The target is a KTSC domain-containing protein from the Acinetobacter calcoaceticus/baumannii complex.

Target sequence: MQQFQINSELIEAVTYDASSYSLYIHFVDRGVIAFQLISANDVNAFLASQDKDIFLKESLMLNSQFRKSIQTRSSIAKSLFQD

Starting nanobody, numbered sequentially along the chain: QVQLQESGGGLVQAGGSLRLSCAASERISRFSFLGWYRQAPGKEREFVATISRRGGTKYADSVKGRFTISRDNAKNTVYLQMNSLKPEDTAVYYCAATDFRYYRLKDYWGQGTQVTVSS

The predicted pose of the binder on its target:
Amino acid sequence: MQQFQINSELIEAVTYDASSYSLYIHFVDRGVIAFQLISANDVNAFLASQDKDIFLKESLMLNSQFRKSIQTRSSIAKSLFQD
Amino acid sequence: QVQLQESGGGLVQAGGSLRLSCAASERISRFSFLGWYRQAPGKEREFVATISRRGGTKYADSVKGRFTISRDNAKNTVYLQMNSLKPEDTAVYYCAATDFRYYRLKDYWGQGTQVTVSS
Repeated sequence: MQQFQINSELIEAVTYDASSYSLYIHFVDRGVIAFQLISANDVNAFLASQDKDIFLKESLMLNSQFRKSIQTRSSIAKSLFQD
Repeated sequence: QVQLQESGGGLVQAGGSLRLSCAASERISRFSFLGWYRQAPGKEREFVATISRRGGTKYADSVKGRFTISRDNAKNTVYLQMNSLKPEDTAVYYCAATDFRYYRLKDYWGQGTQVTVSS
């Protein structure tokens, strides 16, 4: 897993898991959305974008090729802390 | 209840300019994104331009360099300056405001203003 600090208005950080093609958007208000079917090229496009919040809206949330889910607090806690 | 009202549309010759305005019933600083979309007859609505709360912008490739989105928080208004207009720009133009709440997008739409560009 790779983590990138973003610190935009909406996004604190993102985490990419290449083995599962999953991009996790960590919001400043502590929520998380997971996007599935994300390639490394898609992550590079996000990181290169001029406005990460616009990219989130227009290129991730409104893009029907990516599957998304809102992550629960307990699911996030398990992923952040190894048993 | 968020209401958006577009104005400034009309008939213009190719190469001409128009400035569209969108007045909001609530403070526009509330919305995470403000934008313009357009729909030509028989076609799906397409993205034109958006501006984020921090002032970042994105444009459709077909309008880059010709159109400019801006906002005036004091006047509670979003603008689209359209220069070098072409017949293919003919469409109904819709103002949109977007909340990002509970990790969902909620869109509010204006009623649209007609722009017609004659050759």

All structures and outcomes here are computed predictions, and none has been confirmed by experiment.

Round 1 applies S32T + R104Q to the starting nanobody, and the variant ranks higher, becoming the current lead. In CDR1, S32 only grazes target L10, whereas threonine, with its extra methyl group, packs against it. Position 104 in CDR3 just brushes target M61 as either arginine or glutamine. Elsewhere, binder K58 gains a hydrogen bond to target S59, while binder F33 and R54 lose their packing on target L10 and S8, respectively. The threonine contact is a plausible source of the gain, but the two edits are not tested separately.

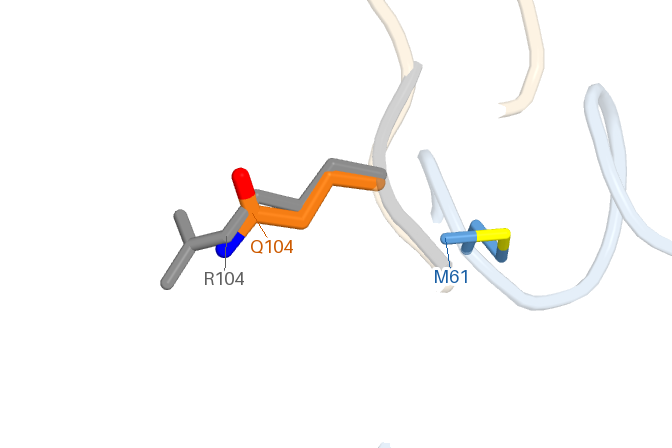
R104Q beside target M61, with the old side chain in gray, the new one in orange and the target in blue. The close-ups each come from a single predicted structure, whose polar contacts are dashed; the text counts only contacts that most of the models share.

Round 2 makes the single CDR2 edit T50A, a predicted gain that is carried forward. Both side chains rest on I54 in a target helix. With alanine, binder Y37 adds packing against target E58, and binder T57 and T98 form hydrogen bonds to target Q50 and K57, although the bond to target S59 disappears. The smaller residue may let the surrounding nanobody surface settle more closely against the helix.

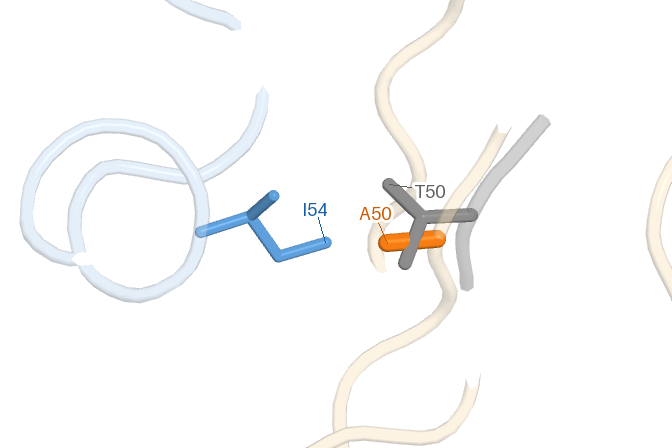
T50A next to target I54.

In round 3, F33D + G56H + Y102V ranks far lower than the current lead. The variant cannot be placed reliably on the target, so only the old contacts offer clues. Binder F33 in CDR1 lies against target D53, I54 and K57, and aspartate would replace that broad ring with a negative charge near D53. Binder G56 sits at the edge of target D51 and I54, where histidine might be crowded, while binder Y102 has no lasting contact. The first two edits are the likelier causes.

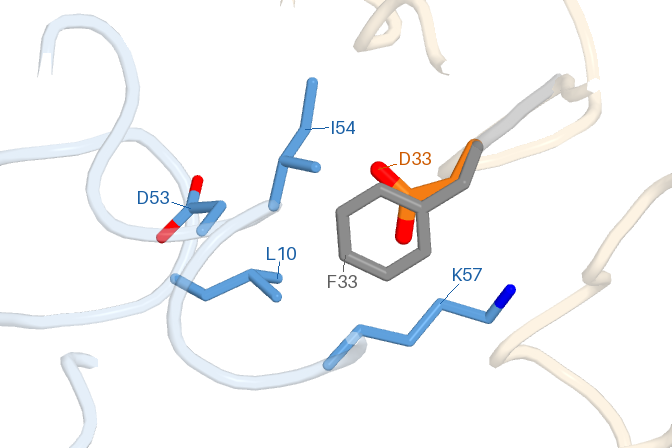
F33D laid onto the earlier design's pose, with target L10, D53, I54 and K57.

Round 4 tries S52T + Y102F and comes out about level, so neither edit is kept. In CDR2, threonine preserves the packing of S52 on target I54 but drops its hydrogen bond to target D51. Binder position 102 remains without a stable partner. The hydrogen bonds gained in round 2 also go, while binder F33 regains target L10. These polar contacts seem either dispensable or offset by the added packing.

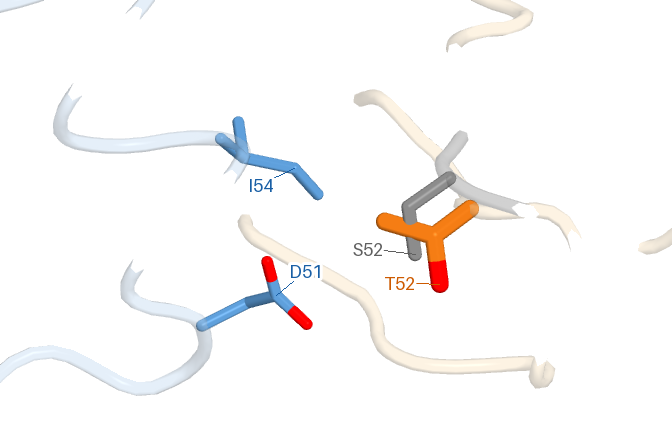
S52T with target D51 and I54.

Round 5 combines R54S + K58Q + K106Y, which ranks higher and becomes the current lead. In CDR2, the packing of R54 on target E9 gives way to faint serine contacts with target E9 and D51. Binder K58 lies on target I54 and F55, and glutamine keeps only I54. Position 106 in CDR3 makes no consistent contact before or after, and the hydrogen bonds to target Q50 and K57 are lost. The contacts do not explain this gain. All three edits remove a positive charge, but whether that matters is unresolved.

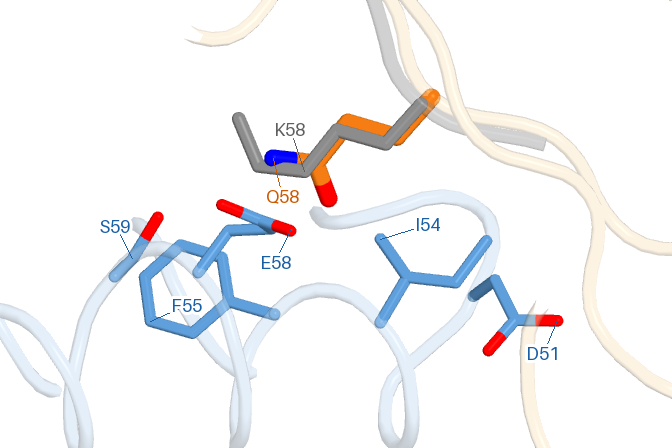
K58Q among target D51, I54, F55, E58 and S59.

With L105V alone, round 6 produces a large predicted loss. In the current lead, this CDR3 leucine nestles against target K57, M61 and L62; with valine, no dependable binding arrangement emerges. Valine is also hydrophobic, but it is shorter and branches next to the backbone. This patch of the target therefore appears to need the reach and shape of leucine as well as its nonpolar character.

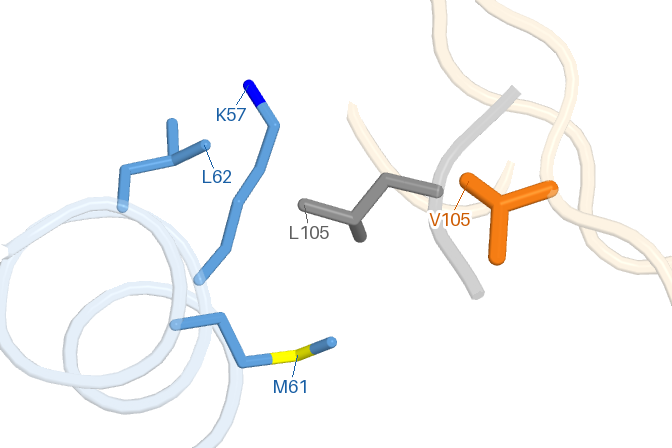
L105V superimposed on the earlier design's pose, beside target K57, M61 and L62.

Round 7 introduces A50T + Q58L, and the design ranks lower. Both binder positions still contact target I54, and the leucine also reaches target E58, but framework residue Y37 loses its packing on that glutamate. This is the packing that arrived with alanine in round 2, so the restored threonine is the natural suspect, though the leucine may contribute.

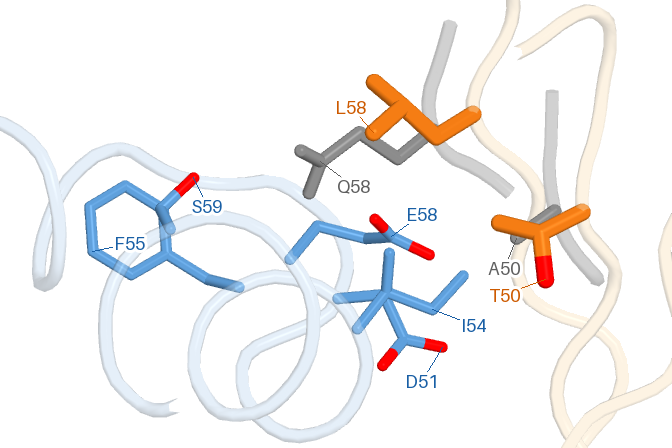
A50T + Q58L with target D51, I54, F55, E58 and S59.

Round 8 tests the reversion S54R, which leaves the ranking essentially unchanged and is not adopted. Arginine again packs on target E9, where serine makes only glancing contact, and binder T98 recovers its hydrogen bond to target K57. Since either residue serves here, the gain in round 5 more likely involves K58Q, K106Y or both.

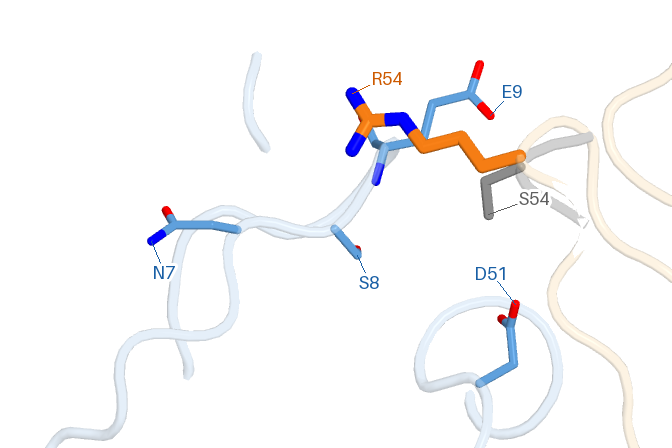
S54R near target N7, S8, E9 and D51.

Q58L + Y102I, in round 9, roughly ties with the current lead, which stays in place. Leucine adds target F55 to the I54 contact that glutamine makes, and binder position 102 still finds no regular partner. Target K57 gains a hydrogen bond from binder T98 and a salt bridge with binder D107, with no net benefit. That leucine is tolerated here strengthens the case against A50T in round 7.

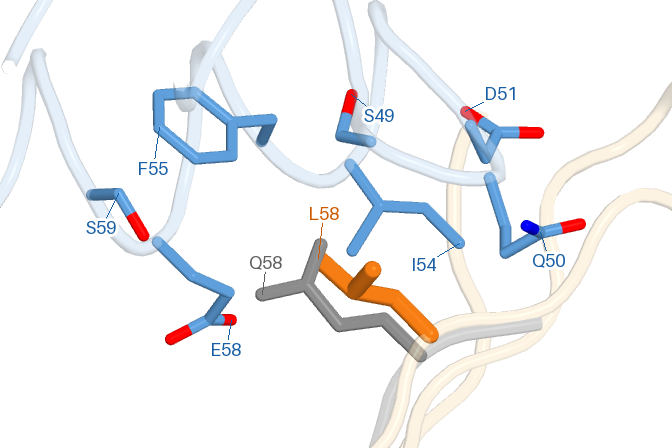
Q58L with target S49, Q50, D51, I54, F55, E58 and S59.

Round 10 brings together F33Q + R53H + Y103I, and the predicted loss is large. The modelled complex is too uncertain to read, but each edit disturbs an established contact. Glutamine removes the binder ring lying on target D53, I54 and K57. Histidine, shorter and mostly neutral, is unlikely to keep the salt bridge from binder R53 to target E9. Binder Y103 in CDR3 covers target F27, D29, G31 and I33 and hydrogen-bonds to D29 and the backbone of G31, bonds that an isoleucine side chain cannot make. The blame cannot be divided among the three.

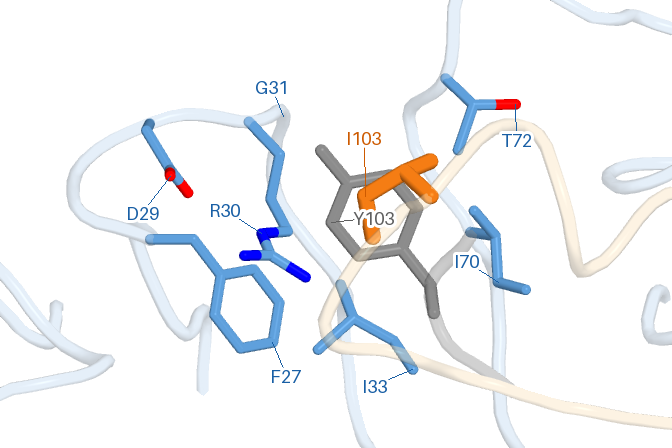
Y103I with target F27, D29, R30, G31, I33, I70 and T72.

In round 11, A50T + Q58Y + Q104N ranks far lower. Binder positions 50 and 58 stay on target I54, the tyrosine extends to target E58, and binder N104 lightly touches target M61 where glutamine has no persistent contact. As in round 7, threonine at position 50 coincides with the loss of binder Y37's packing on target E58. The drop is larger this time, suggesting a further cost from the tyrosine or the asparagine.

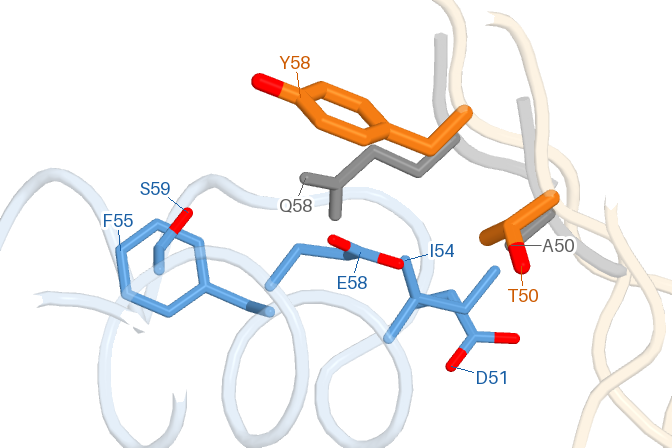
A50T + Q58Y beside target D51, I54, F55, E58 and S59.

Round 12 makes T32K + S52H + F100W, a heavy predicted loss that leaves no trustworthy placement of the nanobody. All three edits enlarge binder residues that already meet the target: T32 rests on target L10, S52 engages target D51 and I54, and F100 in CDR3 fits against target L10, F27 and M61. Overcrowding is a reasonable inference, perhaps compounded by a charged lysine beside the nonpolar L10, but no single edit is isolated.

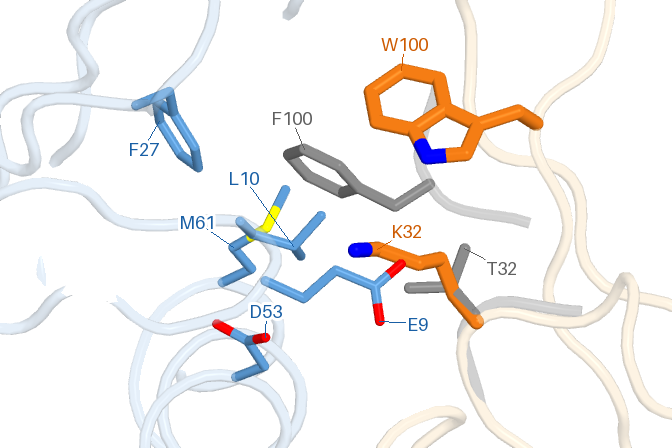
T32K + F100W laid onto the earlier design's pose, with target E9, L10, F27, D53 and M61.

The CDR3 pair Y103E + D107S ranks far lower in round 13. Glutamate gives up the tyrosine's packing and hydrogen bonds and brings a negative charge close to target D29. The nanobody shifts, and binder position 107 trades a marginal contact with target K57 for a hydrogen bond to target D83. New hydrogen bonds also reach target Q50 and the backbone of F55, but binder T32 and S52 lose their packing, and binder Y37 loses its bond to target K57. Repulsion and the missing ring probably outweigh the additions, although D107S may share the cost.

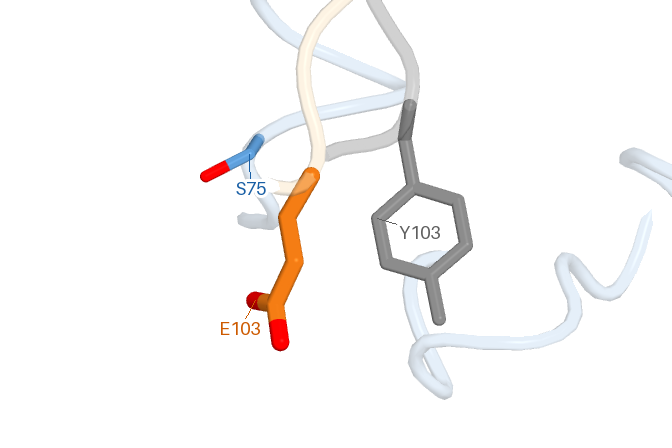
Y103E with target S75, the old binder laid onto the new pose.

Round 14 tries T32I + F100V and incurs a large predicted loss. Isoleucine contacts target E9 as well as L10, but valine only skims L10 and no longer reaches target F27 or M61. The binder moves, gaining hydrogen bonds to target Q50 and S59, while its Y103 comes off target F27 and its Y37 and T98 lose their hold on target K57. Together with round 12, this suggests that phenylalanine is well sized for the hydrophobic patch, though both rounds also alter binder position 32.

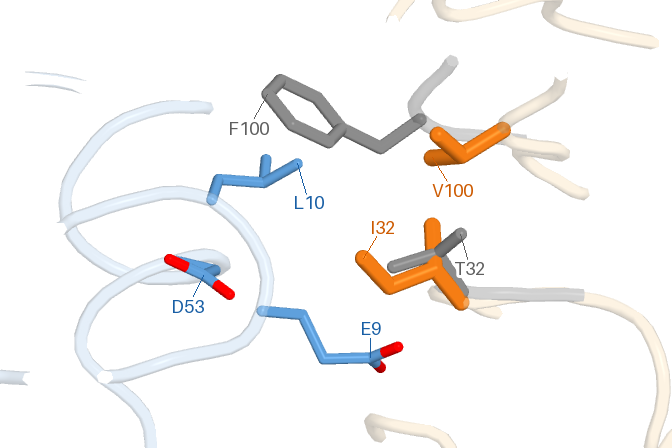
T32I + F100V with target E9, L10 and D53, the old binder laid onto the new pose.

For round 15 the edits are S54R + Q58Y + Q104N, and the result ranks lower. Arginine returns to target E9, tyrosine spans target I54 and F55, and asparagine grazes target M61. Binder T98 and D107 also form polar contacts with target K57, so the contacts offer no clear reason for the loss. Because S54R alone is neutral, suspicion falls on Q58Y, Q104N or both. The same pair fares worse alongside A50T in round 11, again consistent with a preference for alanine.

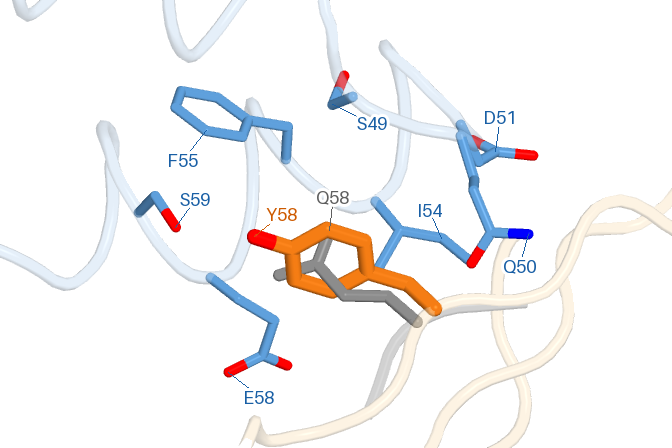
Q58Y among target S49, Q50, D51, I54, F55, E58 and S59.

Round 16 pairs R53K + D107V, and the ranking falls steeply. Binder R53 in CDR2 both packs on target E9 and forms a salt bridge with it, whereas lysine scarcely reaches it despite having the same charge. Arginine's longer side chain and flat guanidinium group may be what this contact needs. Valine also removes the light contact of binder D107 with target K57, along with a negative charge near that lysine, so the loss cannot be assigned to R53K alone.

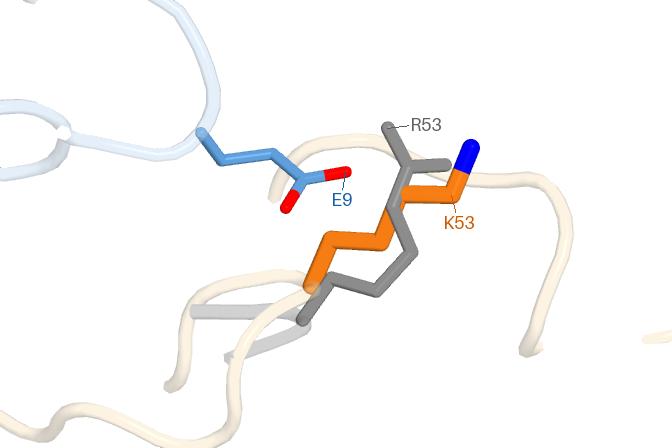
R53K beside target E9.

In round 17, Q58Y + T98E gives a large predicted loss, with no reliable fit to the target. In the current lead, binder Q58 rests on target I54, and T98 in CDR3 lies against target K57. Glutamate might look like a good partner for that lysine, but a longer, charged side chain could be hard to accommodate in a closely packed spot. Every variant carrying Q58Y ranks lower, so the tyrosine may contribute too.

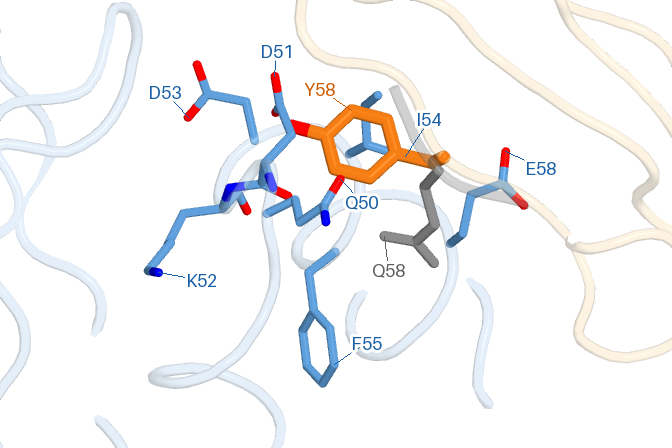
Q58Y superimposed on the earlier design's pose, with target Q50, D51, K52, D53, I54, F55 and E58.

Round 18 makes the single CDR2 edit G56R, which ranks far lower. Glycine only brushes target D51 and I54. Arginine packs on D51, and binder S52 loses its hydrogen bond to that aspartate, while binder T98 and D107 gain polar contacts with target K57. The same hydrogen bond disappears without penalty in round 4, so its loss is probably not the whole explanation. More likely, the loop needs glycine's small size or backbone freedom.

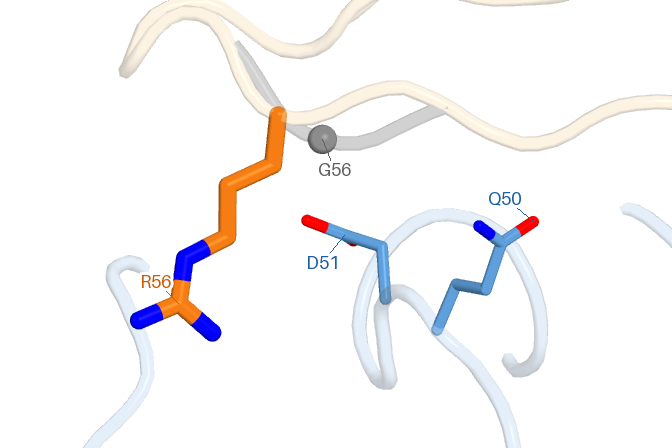
G56R next to target Q50 and D51.

The best design overall is the lead from round 5, which carries S32T + T50A + R54S + K58Q + R104Q + K106Y. It ranks far higher than the starting nanobody, and its interface is predicted with confidence.

Final sequence: QVQLQESGGGLVQAGGSLRLSCAASERISRFTFLGWYRQAPGKEREFVAAISRSGGTQYADSVKGRFTISRDNAKNTVYLQMNSLKPEDTAVYYCAATDFRYYQLYDYWGQGTQVTVSS

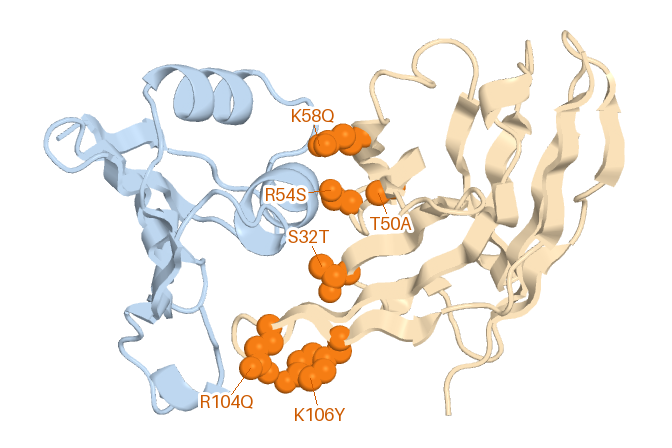
The whole final complex, with the target in pale blue, the binder in pale orange and the side chains that differ from the start as orange spheres.

The predictions favor a binder that covers the target's helical residues from D53 to L62 and the neighboring hydrophobic surface around L10 and F27. In CDR3, that means leucine at 105 against target K57, M61 and L62, where even valine is costly. It probably also means phenylalanine at 100, a compact threonine at 98, and tyrosine at 103, which combines ring packing with hydrogen bonds to target D29 and G31. In the other loops, the favored designs keep aromatic F33 on the helix and R53 paired with target E9. Apart from L105, the evidence for these binder residues comes from combined edits.

Near target D51 and I54, the predictions prefer small binder residues: alanine at 50, glycine at 56, and serine or threonine at 52. Framework Y37 and F47 meet target E58, and binder T32 supplies packing on target L10. There is more freedom at binder position 54, which accepts serine or arginine, at 58, which accepts glutamine or leucine, and at 102, which tolerates tyrosine, phenylalanine or isoleucine.

The changes that accompany predicted losses are shortening the hydrophobic anchors, adding bulk at closely fitted positions, placing acidic side chains near target D29 or D53, and putting tyrosine at binder position 58. Both variants that replace binder D107 also rank far lower, though each alters a key contact as well. Extra hydrogen bonds to target Q50 or K57 do not reliably raise the ranking, so the predictions favor preserving the fit of the anchors over adding polar contacts around them.